Scientist: The target is the quinol monooxygenase YgiN from Desulfovibrio, possibly a single domain of it: MDSIKIVAEIKLKPEYRQELFPVLQALVEGSLTETGNNVYDLTENMSLPGHFFVIEEWKSDKAIEEHNETPHFKAFVTAIDVKGVALSITKPKSLF
The starting binder is a nanobody, numbered straight along its chain: QVQLVESGGGLVQPGGSLRLSCAASGFTFSKKAMSWVRQAPGEGFEWVSSIDKGGSTIDGDSAKGRFTTSRDDAKNTLYLQMSNLQPEDTGVYYCATYRIDRSGTLTKSWGQGTQVTVSS

Co-folded model of the target and the binder:
Amino acid sequence: MDSIKIVAEIKLKPEYRQELFPVLQALVEGSLTETGNNVYDLTENMSLPGHFFVIEEWKSDKAIEEHNETPHFKAFVTAIDVKGVALSITKPKSLF
Amino acid sequence: QVQLVESGGGLVQPGGSLRLSCAASGFTFSKKAMSWVRQAPGEGFEWVSSIDKGGSTIDGDSAKGRFTTSRDDAKNTLYLQMSNLQPEDTGVYYCATYRIDRSGTLTKSWGQGTQVTVSS
Repeated sequence: MDSIKIVAEIKLKPEYRQELFPVLQALVEGSLTETGNNVYDLTENMSLPGHFFVIEEWKSDKAIEEHNETPHFKAFVTAIDVKGVALSITKPKSLF
Repeated sequence: QVQLVESGGGLVQPGGSLRLSCAASGFTFSKKAMSWVRQAPGEGFEWVSSIDKGGSTIDGDSAKGRFTTSRDDAKNTLYLQMSNLQPEDTGVYYCATYRIDRSGTLTKSWGQGTQVTVSS
């Protein structure tokens, strides 16, 4: 079965970093419990503080659809939406 | 057309309780996770809680220990049971849902809100 990779990007203003940390932690912890998840790693650009990437791998498109309806994902998207933070989602394809 | 209509707000004394409702239409409510959001007078918006299609919740700091989010899929209704209300809980309460389309674009649907006022 072909797995699906996702790179998600968010850019947080410095004043939001501390406030959003609990919801970001819940997002990671909850996502790692999902049976359809292979990888869920919240990372920060070492050269650009406040620029985050979530490196993800899912077993299927259905697993991603289920993830999008979890309480930890909805908490995350609601929390960033109320702060005006954009979410960018890319599905890169492995070449090799 | 997604429609979300909140109700059940009102005036309540400190320490009191209130149950908010959100009537949903225009989508398959039973398959969607939902959120509550609030805005205090003169403040920005604050995430209150989220609930998945199976009824599992995550609460924001303002809700922990005092508010319970639930859903009745047969009635297409989201609920927020609030207890031990304090003046800082005063504000407009909104229900919300989100979708991600095939292009990865996040879109939101919010209701128009219901006013909660906590004062003696």
Where on the target does it sit?

Colleague: Mostly on a helical stretch from N68 to V82, with V23 and strand residue I89 at the edges. CDR1 reaches E69, K74 and T78. CDR2 covers T70, P71, H72 and A75, and CDR3 runs from F73 and K74 to D81. Binder framework residues V37, F45, W47 and W110 add greasy contacts, largely around V82. All of this, structures and effects alike, comes from a prediction model; nobody has measured binding. Each variant is compared with the working design, and its substitutions are kept only if it is predicted to bind better.

Scientist: Start with S50A. In CDR2, S50 rests against the target's K74 and A75, and its side chain hydrogen-bonds to the backbone of A75. What does alanine do?

Colleague: The variant is predicted to bind worse, so S50 stays. A50 still touches K74 and A75, but the hydrogen bond is gone. Alanine has no hydroxyl to replace it, which probably explains the loss.

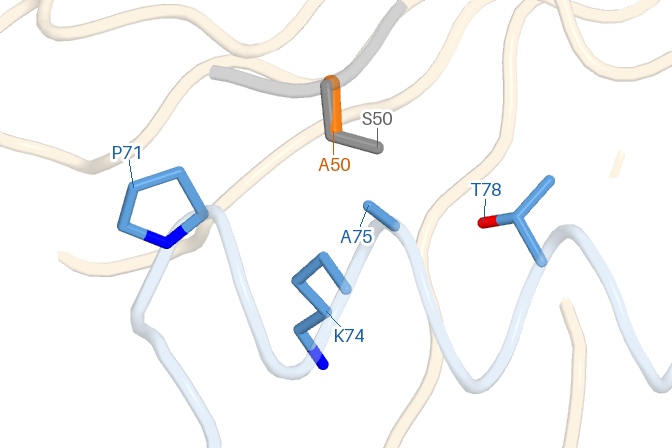
Close-up of S50A with the old side chain in gray, the new one in orange and target residues, including K74 and A75, in blue. Here and below, any dashes link polar atoms that lie close in one sampled model; the text follows the consensus of the predictions, so the two can differ.

Scientist: Next, I100T in CDR3. I100 nestles against the target's F73 and I89. Can threonine stand in?

Colleague: Computed binding goes down sharply, and isoleucine is kept. The model no longer settles on a reliable placement, so there are no new contacts to read. Threonine is smaller and more polar, likely a poor match for two greasy neighbours.

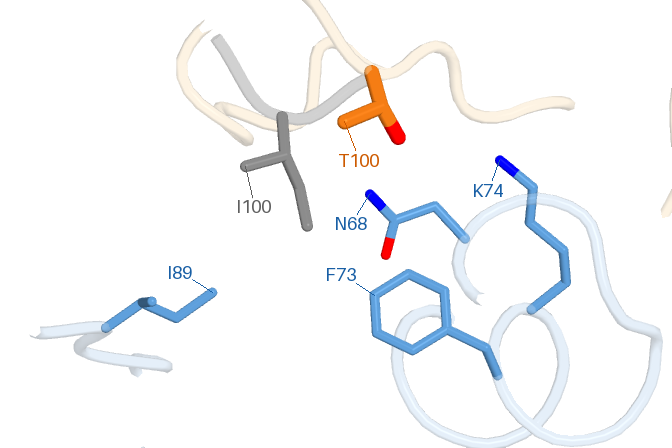
Close-up of I100T with target residues N68, F73, K74 and I89.

Scientist: Now K32Y in CDR1. K32 forms a salt bridge with the target's E69 and lies against it, though its charge is also close to that of K74. Does an uncharged aromatic ring help?

Colleague: No, predicted binding is weaker, and K32 remains. Y32 still leans on E69, and I100 picks up a contact with N68. The salt bridge is lost, though, and that seems to matter more than relief from K74.

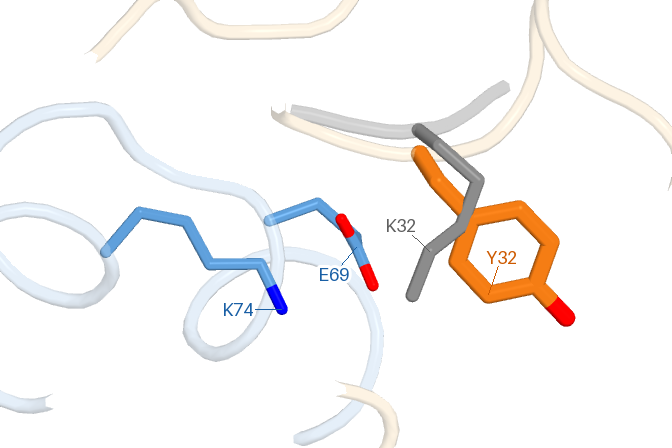
Close-up of K32Y with target residues E69 and K74.

Scientist: Then a CDR1 pair, K31R + A33L. K31 only grazes E69. A33 sits against E69 and K74, and its backbone hydrogen-bonds to E69.

Colleague: This variant is predicted to bind much worse, and neither substitution is carried forward. The model gives no dependable arrangement of the complex. With both changes made together, the drop can't yet be assigned to either.

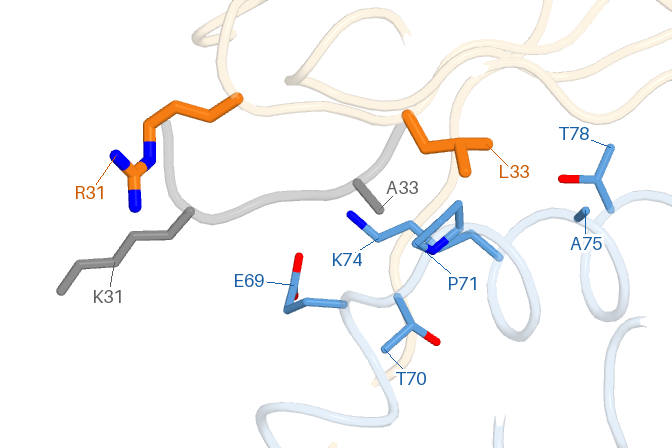
Close-up of K31R + A33L with target residues including E69, K74 and A75.

Scientist: Another pair: K32N + K108Y. K32 has its salt bridge with E69, and K108, in CDR3, has one with the target's D81. What if both lysines go?

Colleague: Predicted binding is far weaker, so both lysines stay. Again the docked position is unreliable. The variant gives up two positive charges that face acidic residues, a plausible cause, but the pair doesn't show how much each lysine contributes.

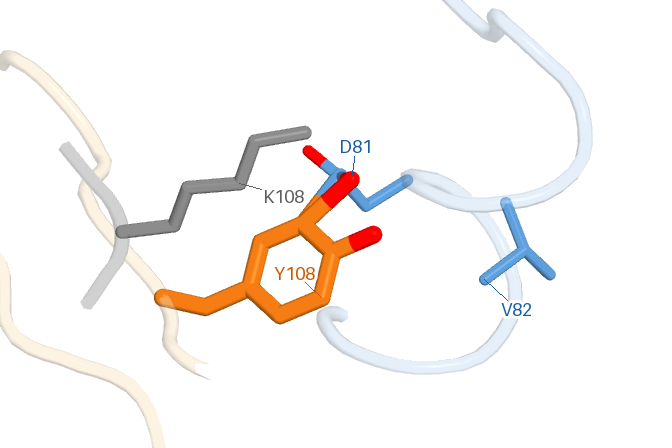
Close-up of the K108Y part of the variant with target residues D81 and V82.

Scientist: Here is A33L alone, without K31R. The alanine has the same contacts as before: E69 and K74, plus the backbone hydrogen bond to E69.

Colleague: Computed binding falls steeply, and A33 is retained. No trustworthy pose emerges. So A33L is enough by itself to cause a large loss, while K31R remains unjudged. Leucine is bulkier, and there may be no room for it against the helix.

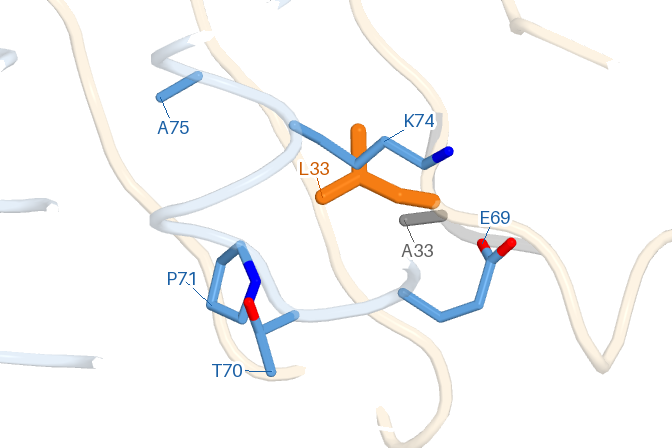
Close-up of A33L, laid onto the earlier design's pose, with target residues including E69, K74 and A75.

Scientist: Back to K32, with its salt bridge to E69. K32H keeps a side chain that can still hydrogen-bond. Is that sufficient?

Colleague: Not according to the model: the variant is predicted to bind worse, and lysine stays. H32 does touch E69 and hydrogen-bond to it. But histidine is mostly uncharged at neutral pH, so it probably makes a weaker partner for an acid than lysine does.

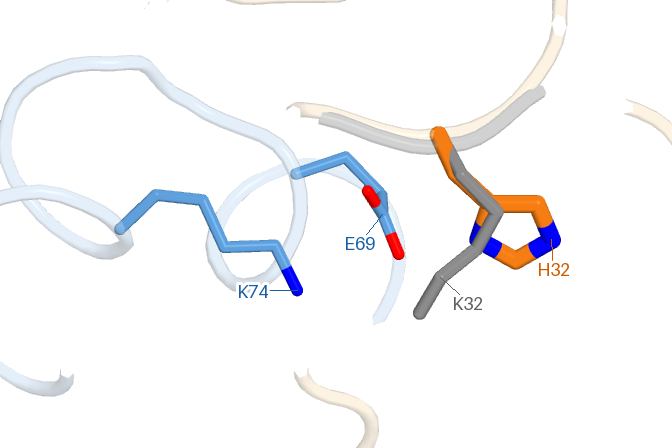
Close-up of K32H with target residues E69 and K74.

Scientist: A33Q puts a longer, polar side chain where alanine meets E69 and K74. Does polarity make the extra size acceptable?

Colleague: It doesn't appear to. Predicted binding is much weaker, the placement is lost, and A33 stays. Leucine and glutamine differ in polarity but both are larger than alanine, so size is the likelier problem.

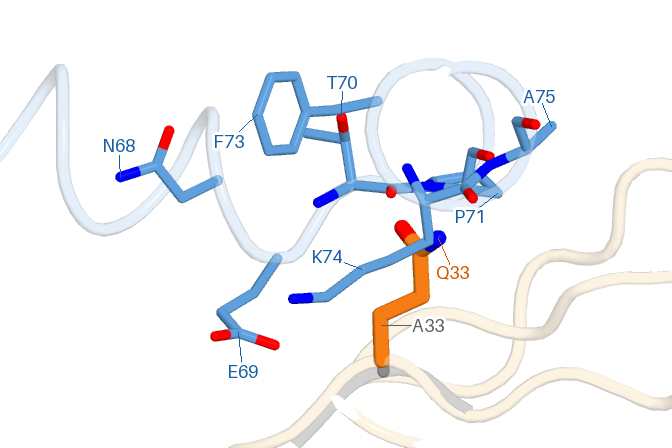
Close-up of A33Q, laid onto the earlier design's pose, with target residues including E69, F73 and K74.

Scientist: K53N in CDR2 looks quieter, since K53 only skims E69.

Colleague: Computed binding goes up, and N53 joins the working design. Yet N53 makes the same slight contact with E69 as the lysine did. The contacts don't explain the gain.

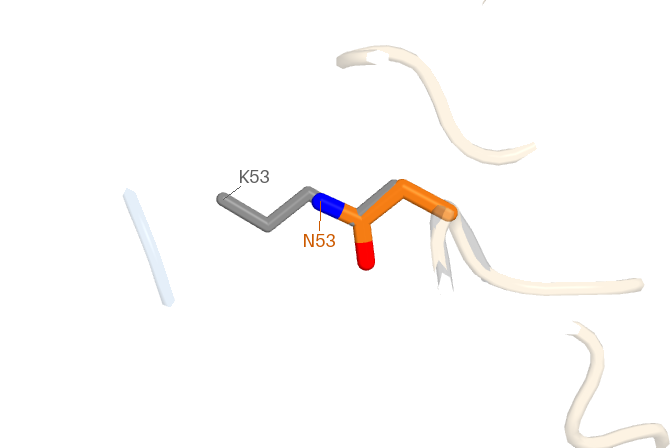
Close-up of K53N, where no target residue is near enough to be drawn.

Scientist: With N53 in place, the next variant is S50L + Y98N. S50 has its hydrogen bond to the backbone of A75. Y98, in CDR3, lies against V77, T78 and D81, hydrogen-bonds to D81, and makes a backbone hydrogen bond to K74.

Colleague: It is predicted to bind far worse, and both original residues stay. The model can't place the variant with any certainty. Either substitution could be responsible, or both.

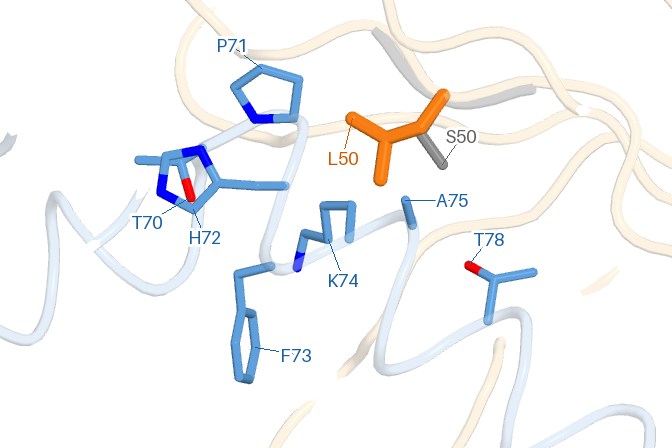
Close-up of the S50L part of the variant, laid onto the earlier design's pose, with target residues including P71, K74 and A75.

Scientist: What about S35R in CDR1? S35 is small, touches T78 and hydrogen-bonds to it.

Colleague: Predicted binding drops by a large margin, so serine remains. There is no reliable pose to inspect. Arginine is much larger and charged, and probably can't be accommodated where a serine fits.

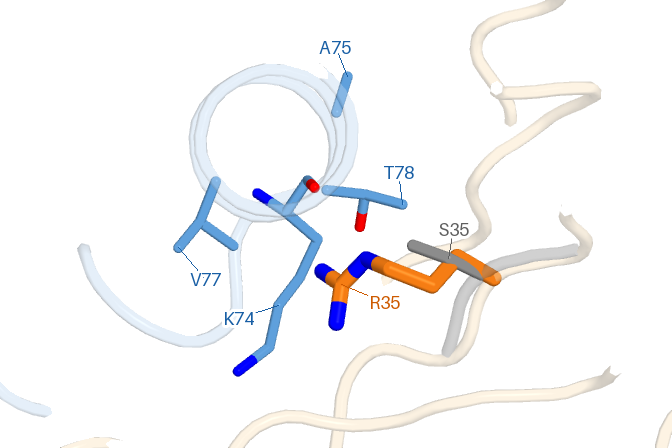
Close-up of S35R, laid onto the earlier design's pose, with target residues K74, A75, V77 and T78.

Scientist: I58L is a subtle one. I58, in CDR2, sits against P71, H72 and A75, and leucine is just as greasy.

Colleague: Even so, the variant is predicted to bind worse, and I58 is kept. L58 touches the same target residues. Leucine branches at a different point, so it may fill the space less well, but the contacts themselves don't show why.

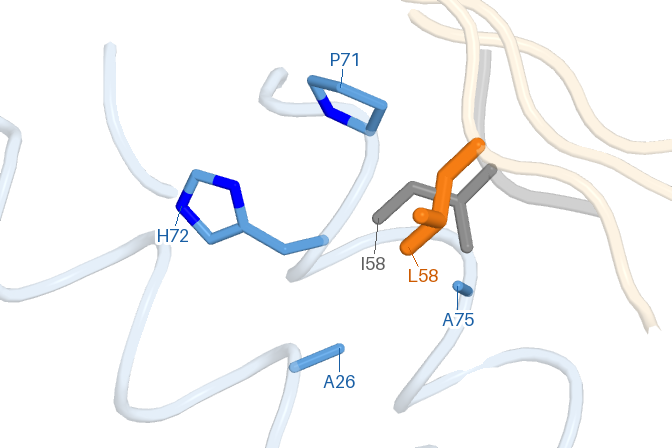
Close-up of I58L with target residues A26, P71, H72 and A75.

Scientist: Y98F removes only a hydroxyl. The tyrosine uses its ring against V77, T78 and D81, and it also hydrogen-bonds to D81.

Colleague: The effect is large: computed binding goes down steeply, and Y98 stays. F98 keeps the ring contacts and the backbone hydrogen bond to K74. What disappears is the hydrogen bond to D81, the likely source of the loss.

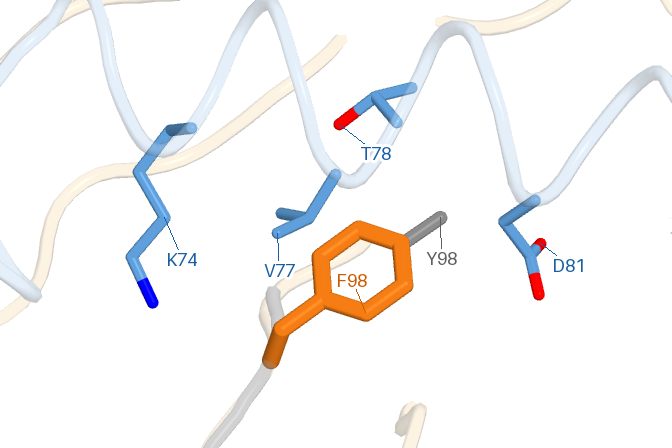
Close-up of Y98F with target residues K74, V77, T78 and D81.

Scientist: S50E returns to the serine beside K74 and A75. Could an acid there pair with K74?

Colleague: The model offers no support for that. The variant is predicted to bind much worse, without a dependable pose, and S50 stays. Glutamate is longer and charged, and its size may outweigh any attraction to K74.

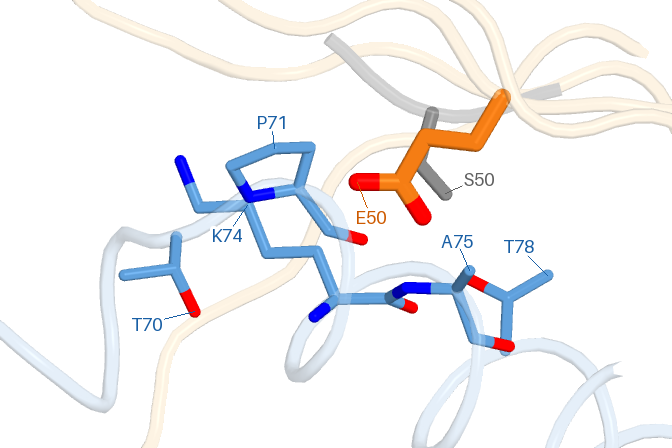
Close-up of S50E with target residues including P71, K74 and A75.

Scientist: Another pair, A33W + D52S. A33 meets E69 and K74, while D52, in CDR2, lies against T70 and P71.

Colleague: Predicted binding is far weaker, and neither change is adopted. The placement is again uncertain. Tryptophan is the largest side chain tried at A33, so the result agrees with the size problem there, but D52S is never separated from it.

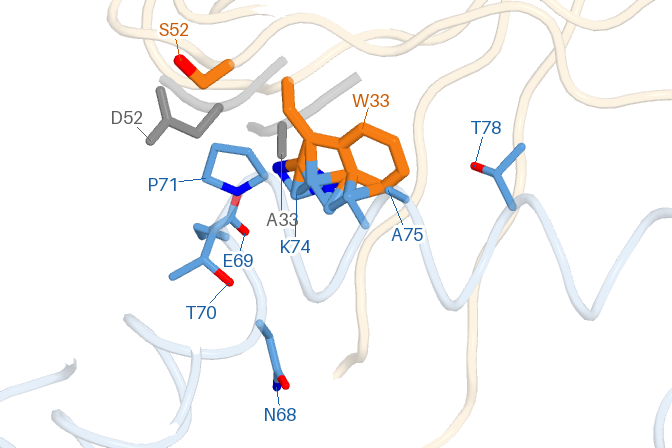
Close-up of A33W + D52S with target residues including E69, T70, P71 and K74.

Scientist: Next is S56N + G104L. S56, in CDR2, just reaches P71, and G104, in CDR3, just reaches I89.

Colleague: This variant is predicted to bind better, and both substitutions enter the working design. N56 still only brushes P71. L104 now lies along strand residues I89, T90 and K91, and that added greasy contact is the likelier reason, though the two changes aren't tested apart.

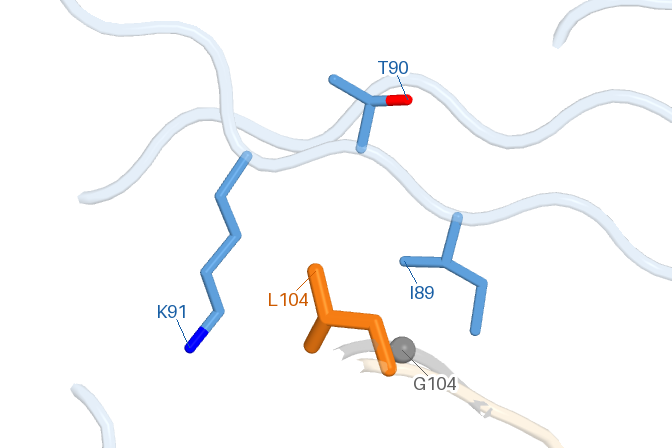
Close-up of the G104L part of the variant with target residues I89, T90 and K91.

Scientist: On that background comes Y98F + L106V. Y98 has its hydrogen bond to D81, and L106, also in CDR3, rests on V77.

Colleague: Computed binding is much lower, so Y98 and L106 stay. F98 again lacks the link to D81. V106 makes only light contact with V77, L87 and I89, and W110 loses its hold on V82. Y98F alone already carries a large predicted loss, so the share due to L106V is unknown.

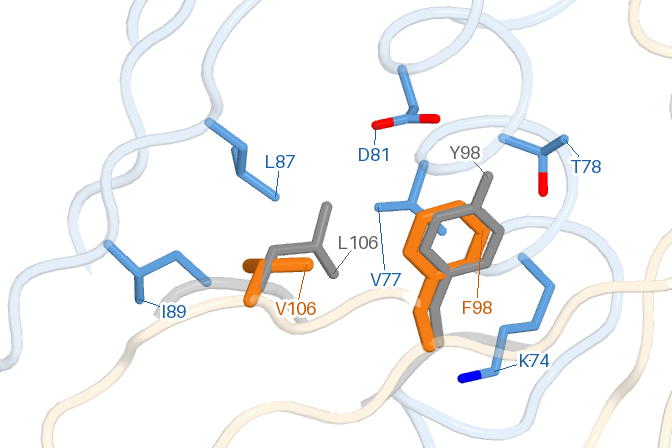
Close-up of Y98F + L106V with target residues including V77, D81, L87 and I89.

Scientist: Y98V goes further, removing the ring as well as the hydroxyl that meets D81.

Colleague: It is predicted to bind far worse, and tyrosine stays. No settled pose remains. Valine can supply neither the aromatic surface nor the hydrogen bond, which fits the loss.

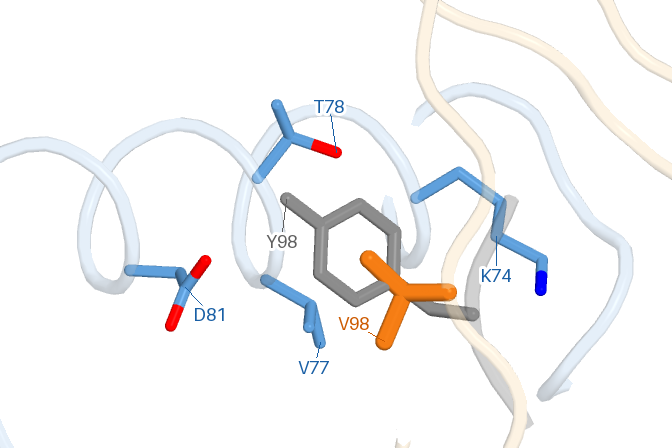
Close-up of Y98V with target residues K74, V77, T78 and D81.

Scientist: And D52G, which strips the side chain that D52 holds against T70 and P71?

Colleague: Predicted binding is stronger, and G52 is carried forward. G52 itself only skims E69, T70 and P71. Next to it, N53 gains a backbone-to-backbone hydrogen bond with E69, and Y98 now also touches K74. Glycine is the most flexible residue, so it may let the loop settle closer.

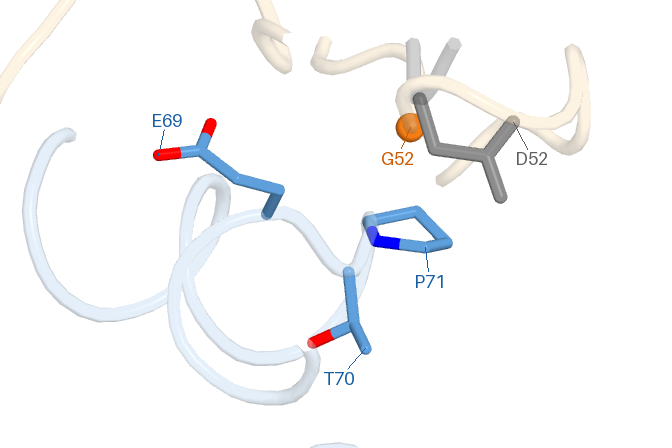
Close-up of D52G with target residues E69, T70 and P71.

Scientist: So which design comes out on top?

Colleague: The one carrying D52G + K53N + S56N + G104L, which is predicted to bind far better than the starting nanobody: QVQLVESGGGLVQPGGSLRLSCAASGFTFSKKAMSWVRQAPGEGFEWVSSIGNGGNTIDGDSAKGRFTTSRDDAKNTLYLQMSNLQPEDTGVYYCATYRIDRSLTLTKSWGQGTQVTVSS

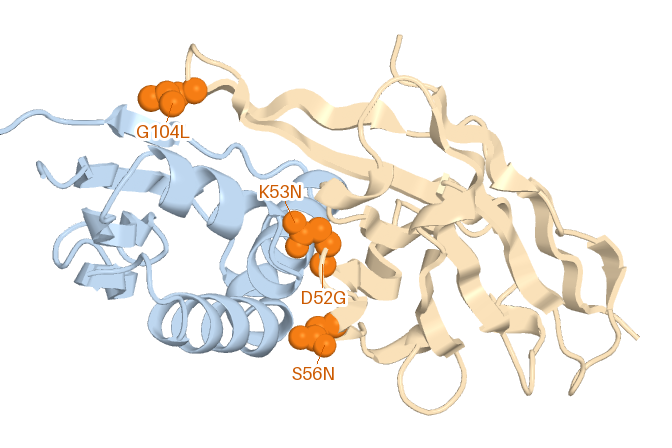
The whole final complex, with the target in pale blue, the binder in pale orange and the side chains that differ from the start as orange spheres.

Scientist: What, then, does this target want from a binder?

Colleague: The predictions favor matching each part of the surface in kind. For E69, keep a lysine at position 32; tyrosine and histidine both do worse. D81 wants the tyrosine at 98, with its hydroxyl as well as its ring. K108 also pairs with D81, but it is only tested together with K32N, so its own weight is uncertain.

Against the helix, keep side chains small. Position 33 favors alanine, and leucine or glutamine there costs a great deal. Position 50 favors serine, whose hydroxyl reaches the backbone of A75; alanine is worse and glutamate much worse. Position 35 also suits serine, though only arginine is tried in its place.

The greasy patches want greasy partners: isoleucine at 100 for F73 and I89, isoleucine at 58 for P71, H72 and A75, and probably leucine at 104 along the strand, with the doubt that S56N arrives alongside it. L106 and the framework residues around V82 look useful, but no variant tests them alone.

In CDR2, glycine at 52 and asparagine at 53 are favored, the latter for reasons the contacts don't reveal. Above all, avoid bulk at 33, lost charge at 32, and any trade at 98 that gives up the link to D81.